# Reading a nanobody interface, mutation by mutation

The design began as a 119-residue nanobody directed at nuclear receptor 2C2-associated protein.

Target sequence: MSLIELHEPIIKVSSTYQRDVKNFGKQFMTDNDDETCWNSDQGSPQSILINFEENEVCPKTLICMFQGGFAGKECEIKGFINDTWETITEFYPEDSNNLQSFPLNMTEVCSKFKIIFKSSTDFYGRIIIYKLDLQE

Starting nanobody: QVQLVESGGGLVQAGGSLRLSCTASGRTDSIAQYAWFRQAPGKEREFLATVPVLHGGTYYMDSVKGRFTISRDKGKNTVYLQMDSLKPEDTAVYYCTALVSGTTSELYWGQGTQVTVSS

This is the structural model for those sequences.
Amino acid sequence: MSLIELHEPIIKVSSTYQRDVKNFGKQFMTDNDDETCWNSDQGSPQSILINFEENEVCPKTLICMFQGGFAGKECEIKGFINDTWETITEFYPEDSNNLQSFPLNMTEVCSKFKIIFKSSTDFYGRIIIYKLDLQE
Amino acid sequence: QVQLVESGGGLVQAGGSLRLSCTASGRTDSIAQYAWFRQAPGKEREFLATVPVLHGGTYYMDSVKGRFTISRDKGKNTVYLQMDSLKPEDTAVYYCTALVSGTTSELYWGQGTQVTVSS
Repeated sequence: MSLIELHEPIIKVSSTYQRDVKNFGKQFMTDNDDETCWNSDQGSPQSILINFEENEVCPKTLICMFQGGFAGKECEIKGFINDTWETITEFYPEDSNNLQSFPLNMTEVCSKFKIIFKSSTDFYGRIIIYKLDLQE
Repeated sequence: QVQLVESGGGLVQAGGSLRLSCTASGRTDSIAQYAWFRQAPGKEREFLATVPVLHGGTYYMDSVKGRFTISRDKGKNTVYLQMDSLKPEDTAVYYCTALVSGTTSELYWGQGTQVTVSS
């Protein structure tokens, strides 16, 4: 079950290419349209903040569809637990356009998550994502 | 799996222009982006510009932004570097590259083409 569809959390991104949110904004990661995508700006790291507000969740799987050539390389997801950001899982995506699933090592609930792309397969650190989900 | 052949290098006076070309052959459907690098004598290779094959925008290093333009001819598997307002410090061997996506990404390089800018 998609926790993002169920709870409609607040999503923020570290950057958007040329600040053009109309064409490359965060909304394109969750619109269920395989032809629209978020494009970060240059540089590493890039990040996504997911805030479930009053809903505490324990996701089992991170789902991500990148554009090949602009995929996260060294990545981690953190949860905000006990007033600190704790690493849930480090993950290393394939550099492809395929939908990818990453199992999470989460045993507690929390309402805030941060996905960090420490590096990218792009020469200048850009990330392009067509689909993002957290599933139980 | 992918071969890249550059052309269009040569000798040009400062303030002049050149257009480099790079043609890709082999398994080109897996190419995710093209880029240009250069290497001046005694210096490390320098990334210049990139263009994605699918979605996304071009990106340029500050040293060439506004003077160099990367573009593609989709029908011919060809990428170009238009170089305007050339300076002596642009003298280098210019390399075409292709980033091939897959389970792991791979970067393929052309042989390079010499650009010499005289004052």

Residues are numbered sequentially along each chain, without an antibody numbering scheme. All structures were computer models, and every effect on binding was predicted from them rather than measured.

The nanobody sat mostly on target loops. Its Q33, A35, F37, L99 and L107 gathered around the target's F123, while F47, Y59 and M61 lay against the target's Y124. CDR2 made backbone hydrogen bonds to the target's Y17, Q67 and R126, and CDR3 made one to the target's D95. Each step mutated the incumbent, the best design so far.

## 1. G56R+T58S

In CDR2, G56 grazed the target's N39 and I128, and the backbone of T58 hydrogen-bonded to the target's Y17. With G56R+T58S, the nanobody was predicted to bind far worse. No reliable pose emerged. Arginine may have been too large for the glycine's place, but the two mutations could not be separated.

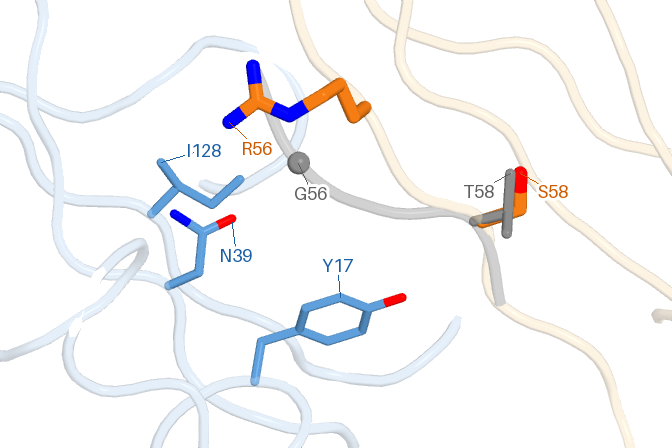
G56R+T58S laid onto the earlier pose near the target's Y17, N39 and I128, with old side chains gray, new ones orange and target residues blue. Here and below, any dashes link polar atoms that lie close in one sampled model; only those that persist from model to model count as bonds in the text.

## 2. L54Y

L54, also in CDR2, lightly touched the target's Q67 and N97. Against the incumbent, L54Y lost heavily on predicted affinity. The model could not place it confidently, perhaps because a rigid aromatic ring did not fit there.

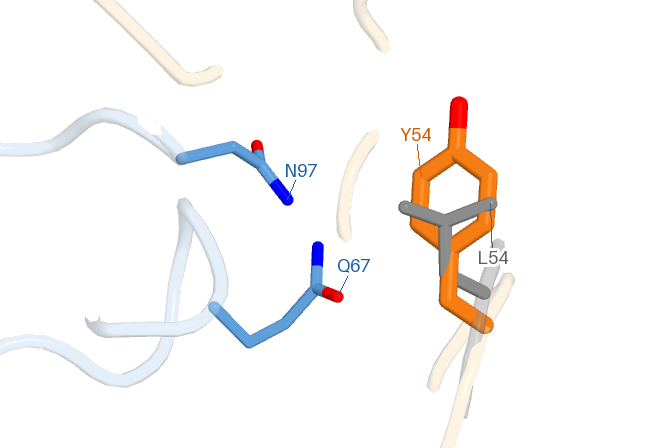
L54Y beside the target's Q67 and N97.

## 3. S101A+G102S

In CDR3, S101 rested on the target's G68 and D95, and G102 shared a backbone-to-backbone hydrogen bond with that aspartate. According to the model, S101A+G102S greatly decreased binding. The pose became uncertain. Removing a hydroxyl or restricting the glycine's backbone could each have unsettled the loop.

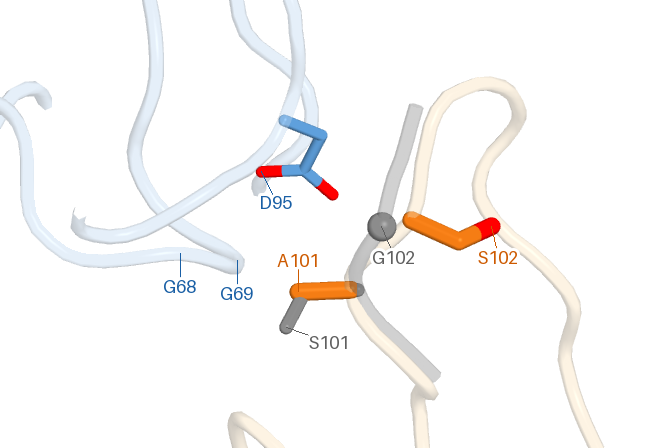
S101A+G102S near the target's G68, G69 and D95.

## 4. G56L

This time the nanobody's G56, at the fringe of the target's N39 and I128, changed alone. The short version for G56L: much weaker predicted binding. Again there was no dependable pose. The loop probably needed glycine's small size or its unusual backbone angles.

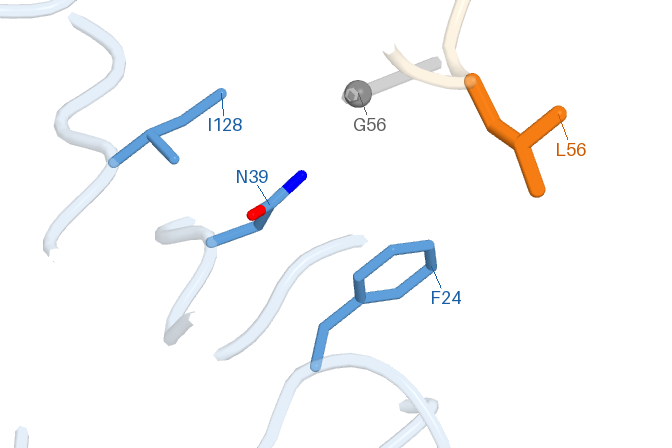
G56L near the target's F24, N39 and I128.

## 5. T50V+L99A

T50 in CDR2 skimmed the target's F123 and R126, while L99 in CDR3 lay against the target's G69 and F123. Once T50V+L99A was made, the nanobody was expected to bind far worse. It had no convincing pose. Losing either threonine's polarity or leucine's hydrophobic bulk might have been responsible.

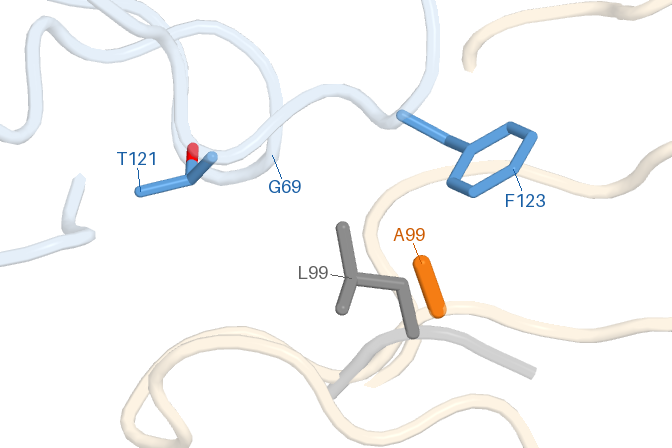
L99A near the target's G69, T121 and F123.

## 6. S101D

The nanobody's S101, nestled against the target's G68 and D95, became aspartate. This variant fell far behind the incumbent on predicted affinity. No trustworthy pose was found. Repulsion from the target's D95 was plausible, although step 3 suggested that this stretch might also dislike uncharged changes.

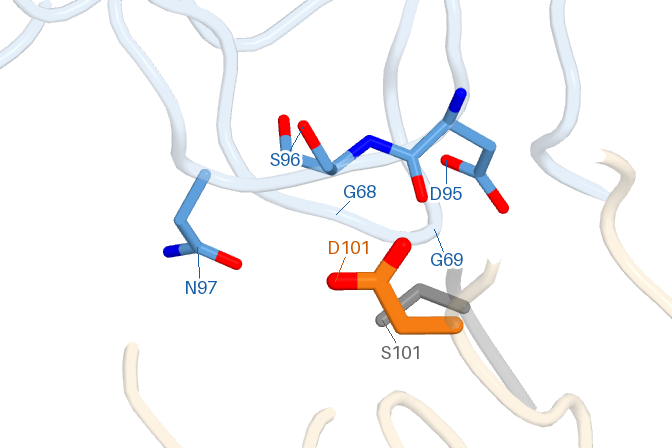
S101D laid onto the earlier pose, with the target's G68, G69, D95, S96 and N97.

## 7. Y59Q+L99I

Y59 in CDR2 hydrogen-bonded to the target's Q42 and packed against both it and Y124. The nanobody's L99 touched the target's G69 and F123. In the model, Y59Q+L99I decreased binding.

Q59 contacted the target's R126 instead, I99 kept only F123, and the nanobody's Q33 lost its hydrogen bond to the target's G69 backbone. Losing the aromatic ring could have mattered, but neither mutation was tested alone.

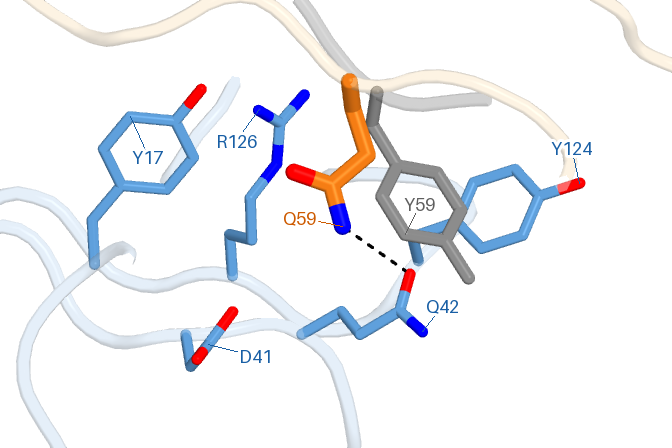
Y59Q among the target's Y17, D41, Q42, Y124 and R126.

## 8. T58V+L107M

The nanobody's T58 held the target's Y17 through its backbone, and L107 in CDR3 leaned on the target's F123. In brief, T58V+L107M likely meant worse binding. Both contacts survived, so they did not explain the decline.

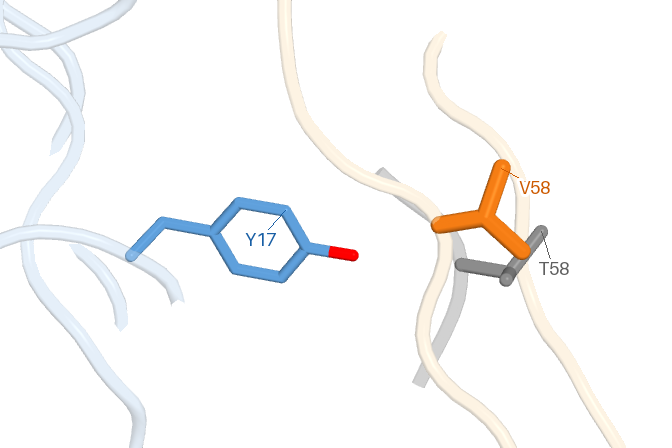
T58V beside the target's Y17.

## 9. T50E

The nanobody's T50 only just reached the target's F123 and R126. With T50E in place, the nanobody was predicted to bind better, and this variant became the incumbent.

The longer, negatively charged E50 formed a salt bridge with the target's R126. It also came close to the target's negatively charged D122, but the attraction apparently outweighed that repulsion.

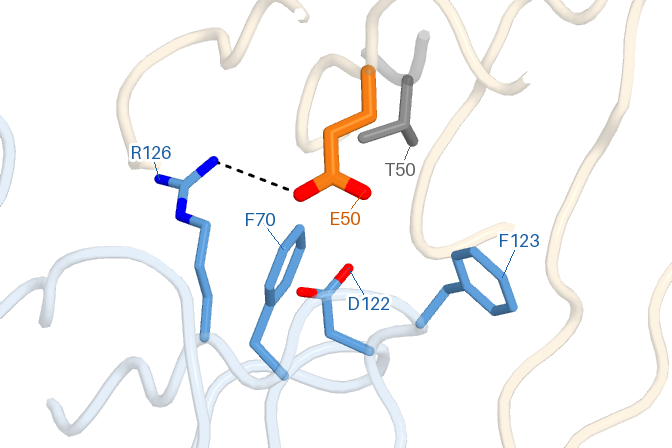
T50E with the target's F70, D122, F123 and R126.

## 10. T58P+S105T

The nanobody's T58 made its backbone bond to the target's Y17, and S105 in CDR3 hydrogen-bonded to the target's D95. Against the incumbent, T58P+S105T won on predicted affinity, and both mutations were carried forward alongside T50E.

Both hydrogen bonds remained, and T105 added packing against the target's T121, although the nanobody's Q33 and L99 lost their contacts with the target's G69. Proline may have stiffened CDR2, and threonine's extra methyl may have improved the fit. This step alone could not divide the credit.

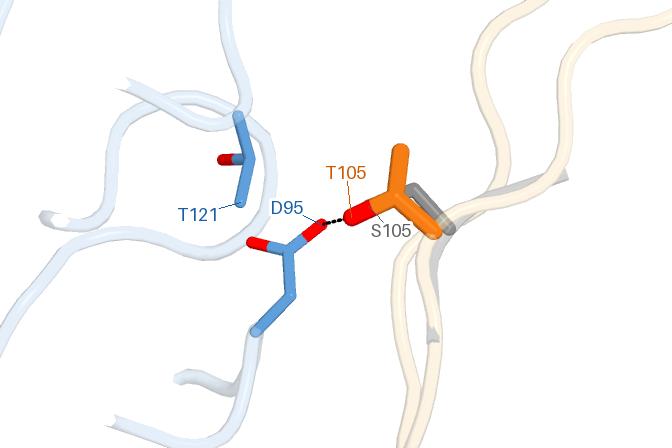
S105T beside the target's D95 and T121.

## 11. P58V

The nanobody's new P58, backbone-bonded to the target's Y17, became valine. According to the model, P58V decreased binding. The hydrogen bond persisted, which suggested that proline's advantage over valine lay in shaping the loop.

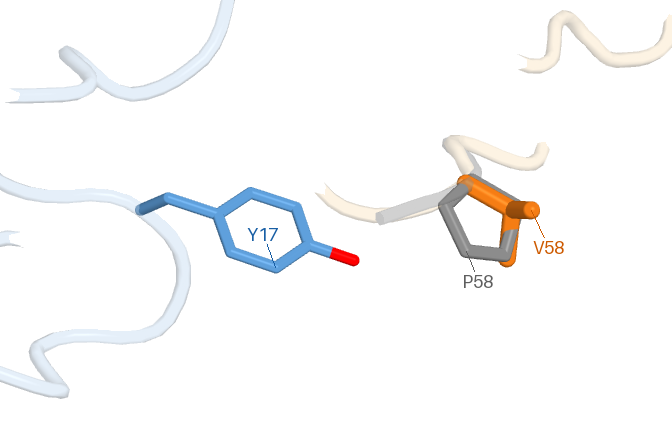
P58V beside the target's Y17.

## 12. G57A

G57 in CDR2 made a backbone hydrogen bond to the target's R126. The short version for G57A: likely much worse binding.

A57 kept that bond and added packing against the target's Y17 and F24, while the nanobody's H55 gained contact with the target's E35 and a hydrogen bond to Y130. These gains did not explain the result. Even a methyl group may have strained the loop.

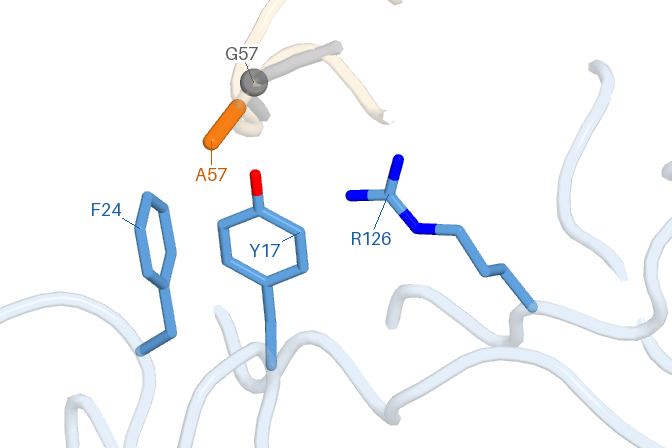
G57A with the target's Y17, F24 and R126.

## 13. L54M

The nanobody's L54 now packed against the target's Q67. With L54M, the nanobody was expected to bind about equally well, and the incumbent stayed. Methionine kept the same contact. Flexible and close to leucine in size, it presumably fitted where tyrosine had not.

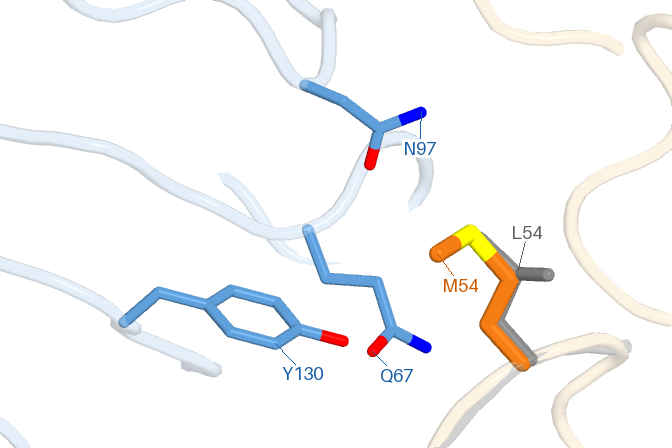
L54M near the target's Q67, N97 and Y130.

## 14. P52E

P52 in CDR2 sat against the target's F70. The P52E variant lost to the incumbent by a wide margin on predicted affinity. No credible pose remained. Glutamate removed proline's backbone constraint and put a charge beside a hydrophobic ring, either of which could have hurt.

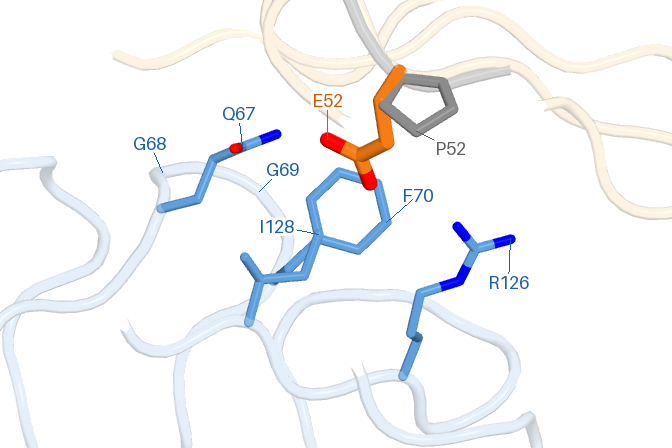
P52E laid onto the earlier pose, with the target's Q67, G68, G69, F70, R126 and I128.

## 15. G56M+T105Q

The nanobody's G56 brushed the target's F24, N39 and R126. Its T105 hydrogen-bonded to the target's D95 and touched T121. The model indicated that G56M+T105Q sharply decreased binding. As with every replacement of G56, the pose was unreliable. That cast suspicion on methionine without clearing glutamine.

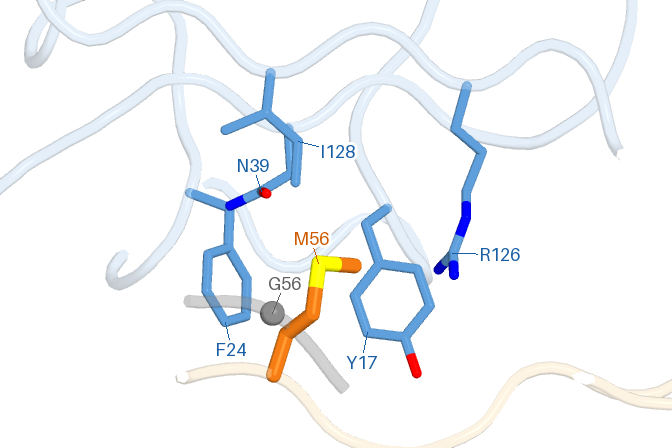
G56M near the target's Y17, F24, N39, R126 and I128.

## 16. A32L

A32 in CDR1 made only glancing contact with the target's G68, G69 and F70. In short, A32L gave far weaker predicted binding.

L32 packed against the target's G68 and G69, and the nanobody's H55 gained a hydrogen bond to the target's E35 backbone. However, the nanobody's S101 lost its packing on the target's G68 and D95, and G102 lost its backbone bond to D95. Leucine seemed to have crowded out CDR3.

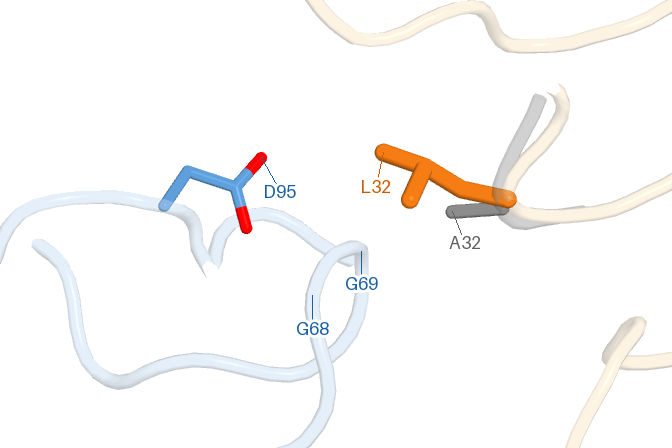
A32L near the target's G68, G69 and D95.

## 17. T105Y

The nanobody's T105 paired a hydrogen bond to the target's D95 with packing on T121. Given T105Y, the nanobody was predicted to bind worse. Y105 still touched T121, and the nanobody's L99 regained the target's G69, but the bond to D95 disappeared. Tyrosine probably held its hydroxyl too far out to stand in for threonine's.

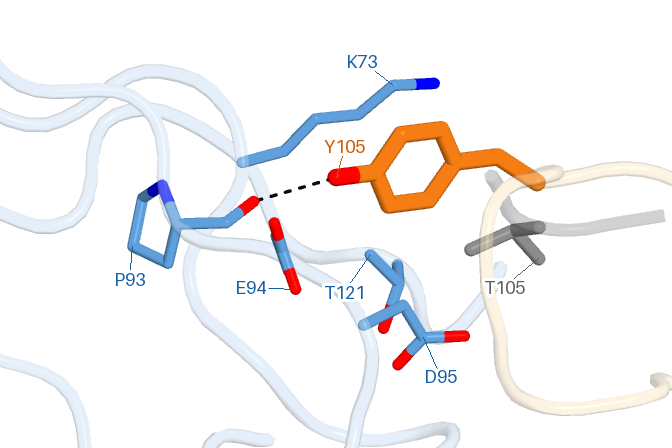
T105Y with the target's K73, P93, E94, D95 and T121.

## 18. P52I

The nanobody's P52, resting on the target's F70, became isoleucine. Against the incumbent, P52I lost heavily on predicted affinity.

I52 touched the target's F70, R126 and I128, but the pose shifted. CDR3 gained hydrogen bonds to the target's Q67, S96 and N97, while the nanobody's L54 and H55 lost their hold on Q67, and Q33 lost its bond to the target's D122. Since both a charged and a hydrophobic replacement fared poorly, proline's compact, rigid shape was probably what counted.

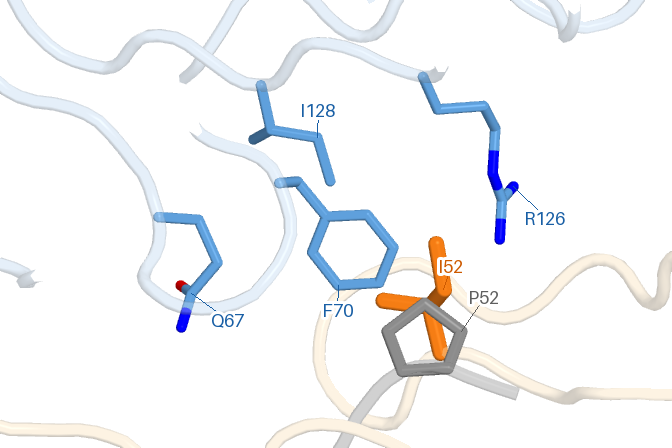
P52I with the target's Q67, F70, R126 and I128.

## What the predictions favor

The best design was the one from step 10, carrying T50E+T58P+S105T. It had a confidently modelled interface and was predicted to bind far better than the start.

Final nanobody: QVQLVESGGGLVQAGGSLRLSCTASGRTDSIAQYAWFRQAPGKEREFLAEVPVLHGGPYYMDSVKGRFTISRDKGKNTVYLQMDSLKPEDTAVYYCTALVSGTTTELYWGQGTQVTVSS

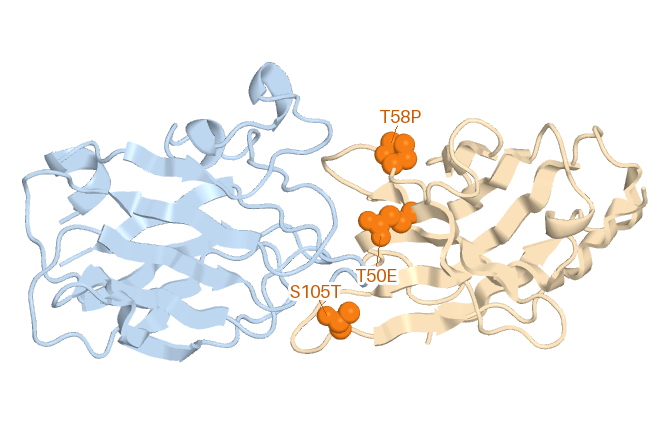
The final complex, with the target pale blue, the nanobody pale orange and the side chains that differ from the start as orange spheres.

The predictions favor a CDR2 that keeps its shape and presents an acid, E50, to the target's R126. That means proline at nanobody position 52 against the target's F70, glycines at 56 and 57, and proline rather than valine at 58. This loop also sets H55 against the target's C37 and Y130 and makes backbone bonds to Y17, Q67 and R126. Nanobody position 54 accepts leucine or methionine beside the target's Q67.

In CDR3, the predictions favor small residues around the target's D95: S101, G102 and a short hydroxyl-bearing side chain at 105, where threonine also reaches the target's T121. The nanobody's Q33 on the target's F70 and D122, F47 on Y124 and Y59 on Q42 complete the interface, though none was tested alone.

The changes to avoid are added bulk at nanobody positions 32, 56 and 57, tyrosine at 54 or 105, aspartate at 101, and replacement of P52. On this target, extra contacts did not improve predicted binding when they seemed to come at the cost of loop shape or established hydrogen bonds.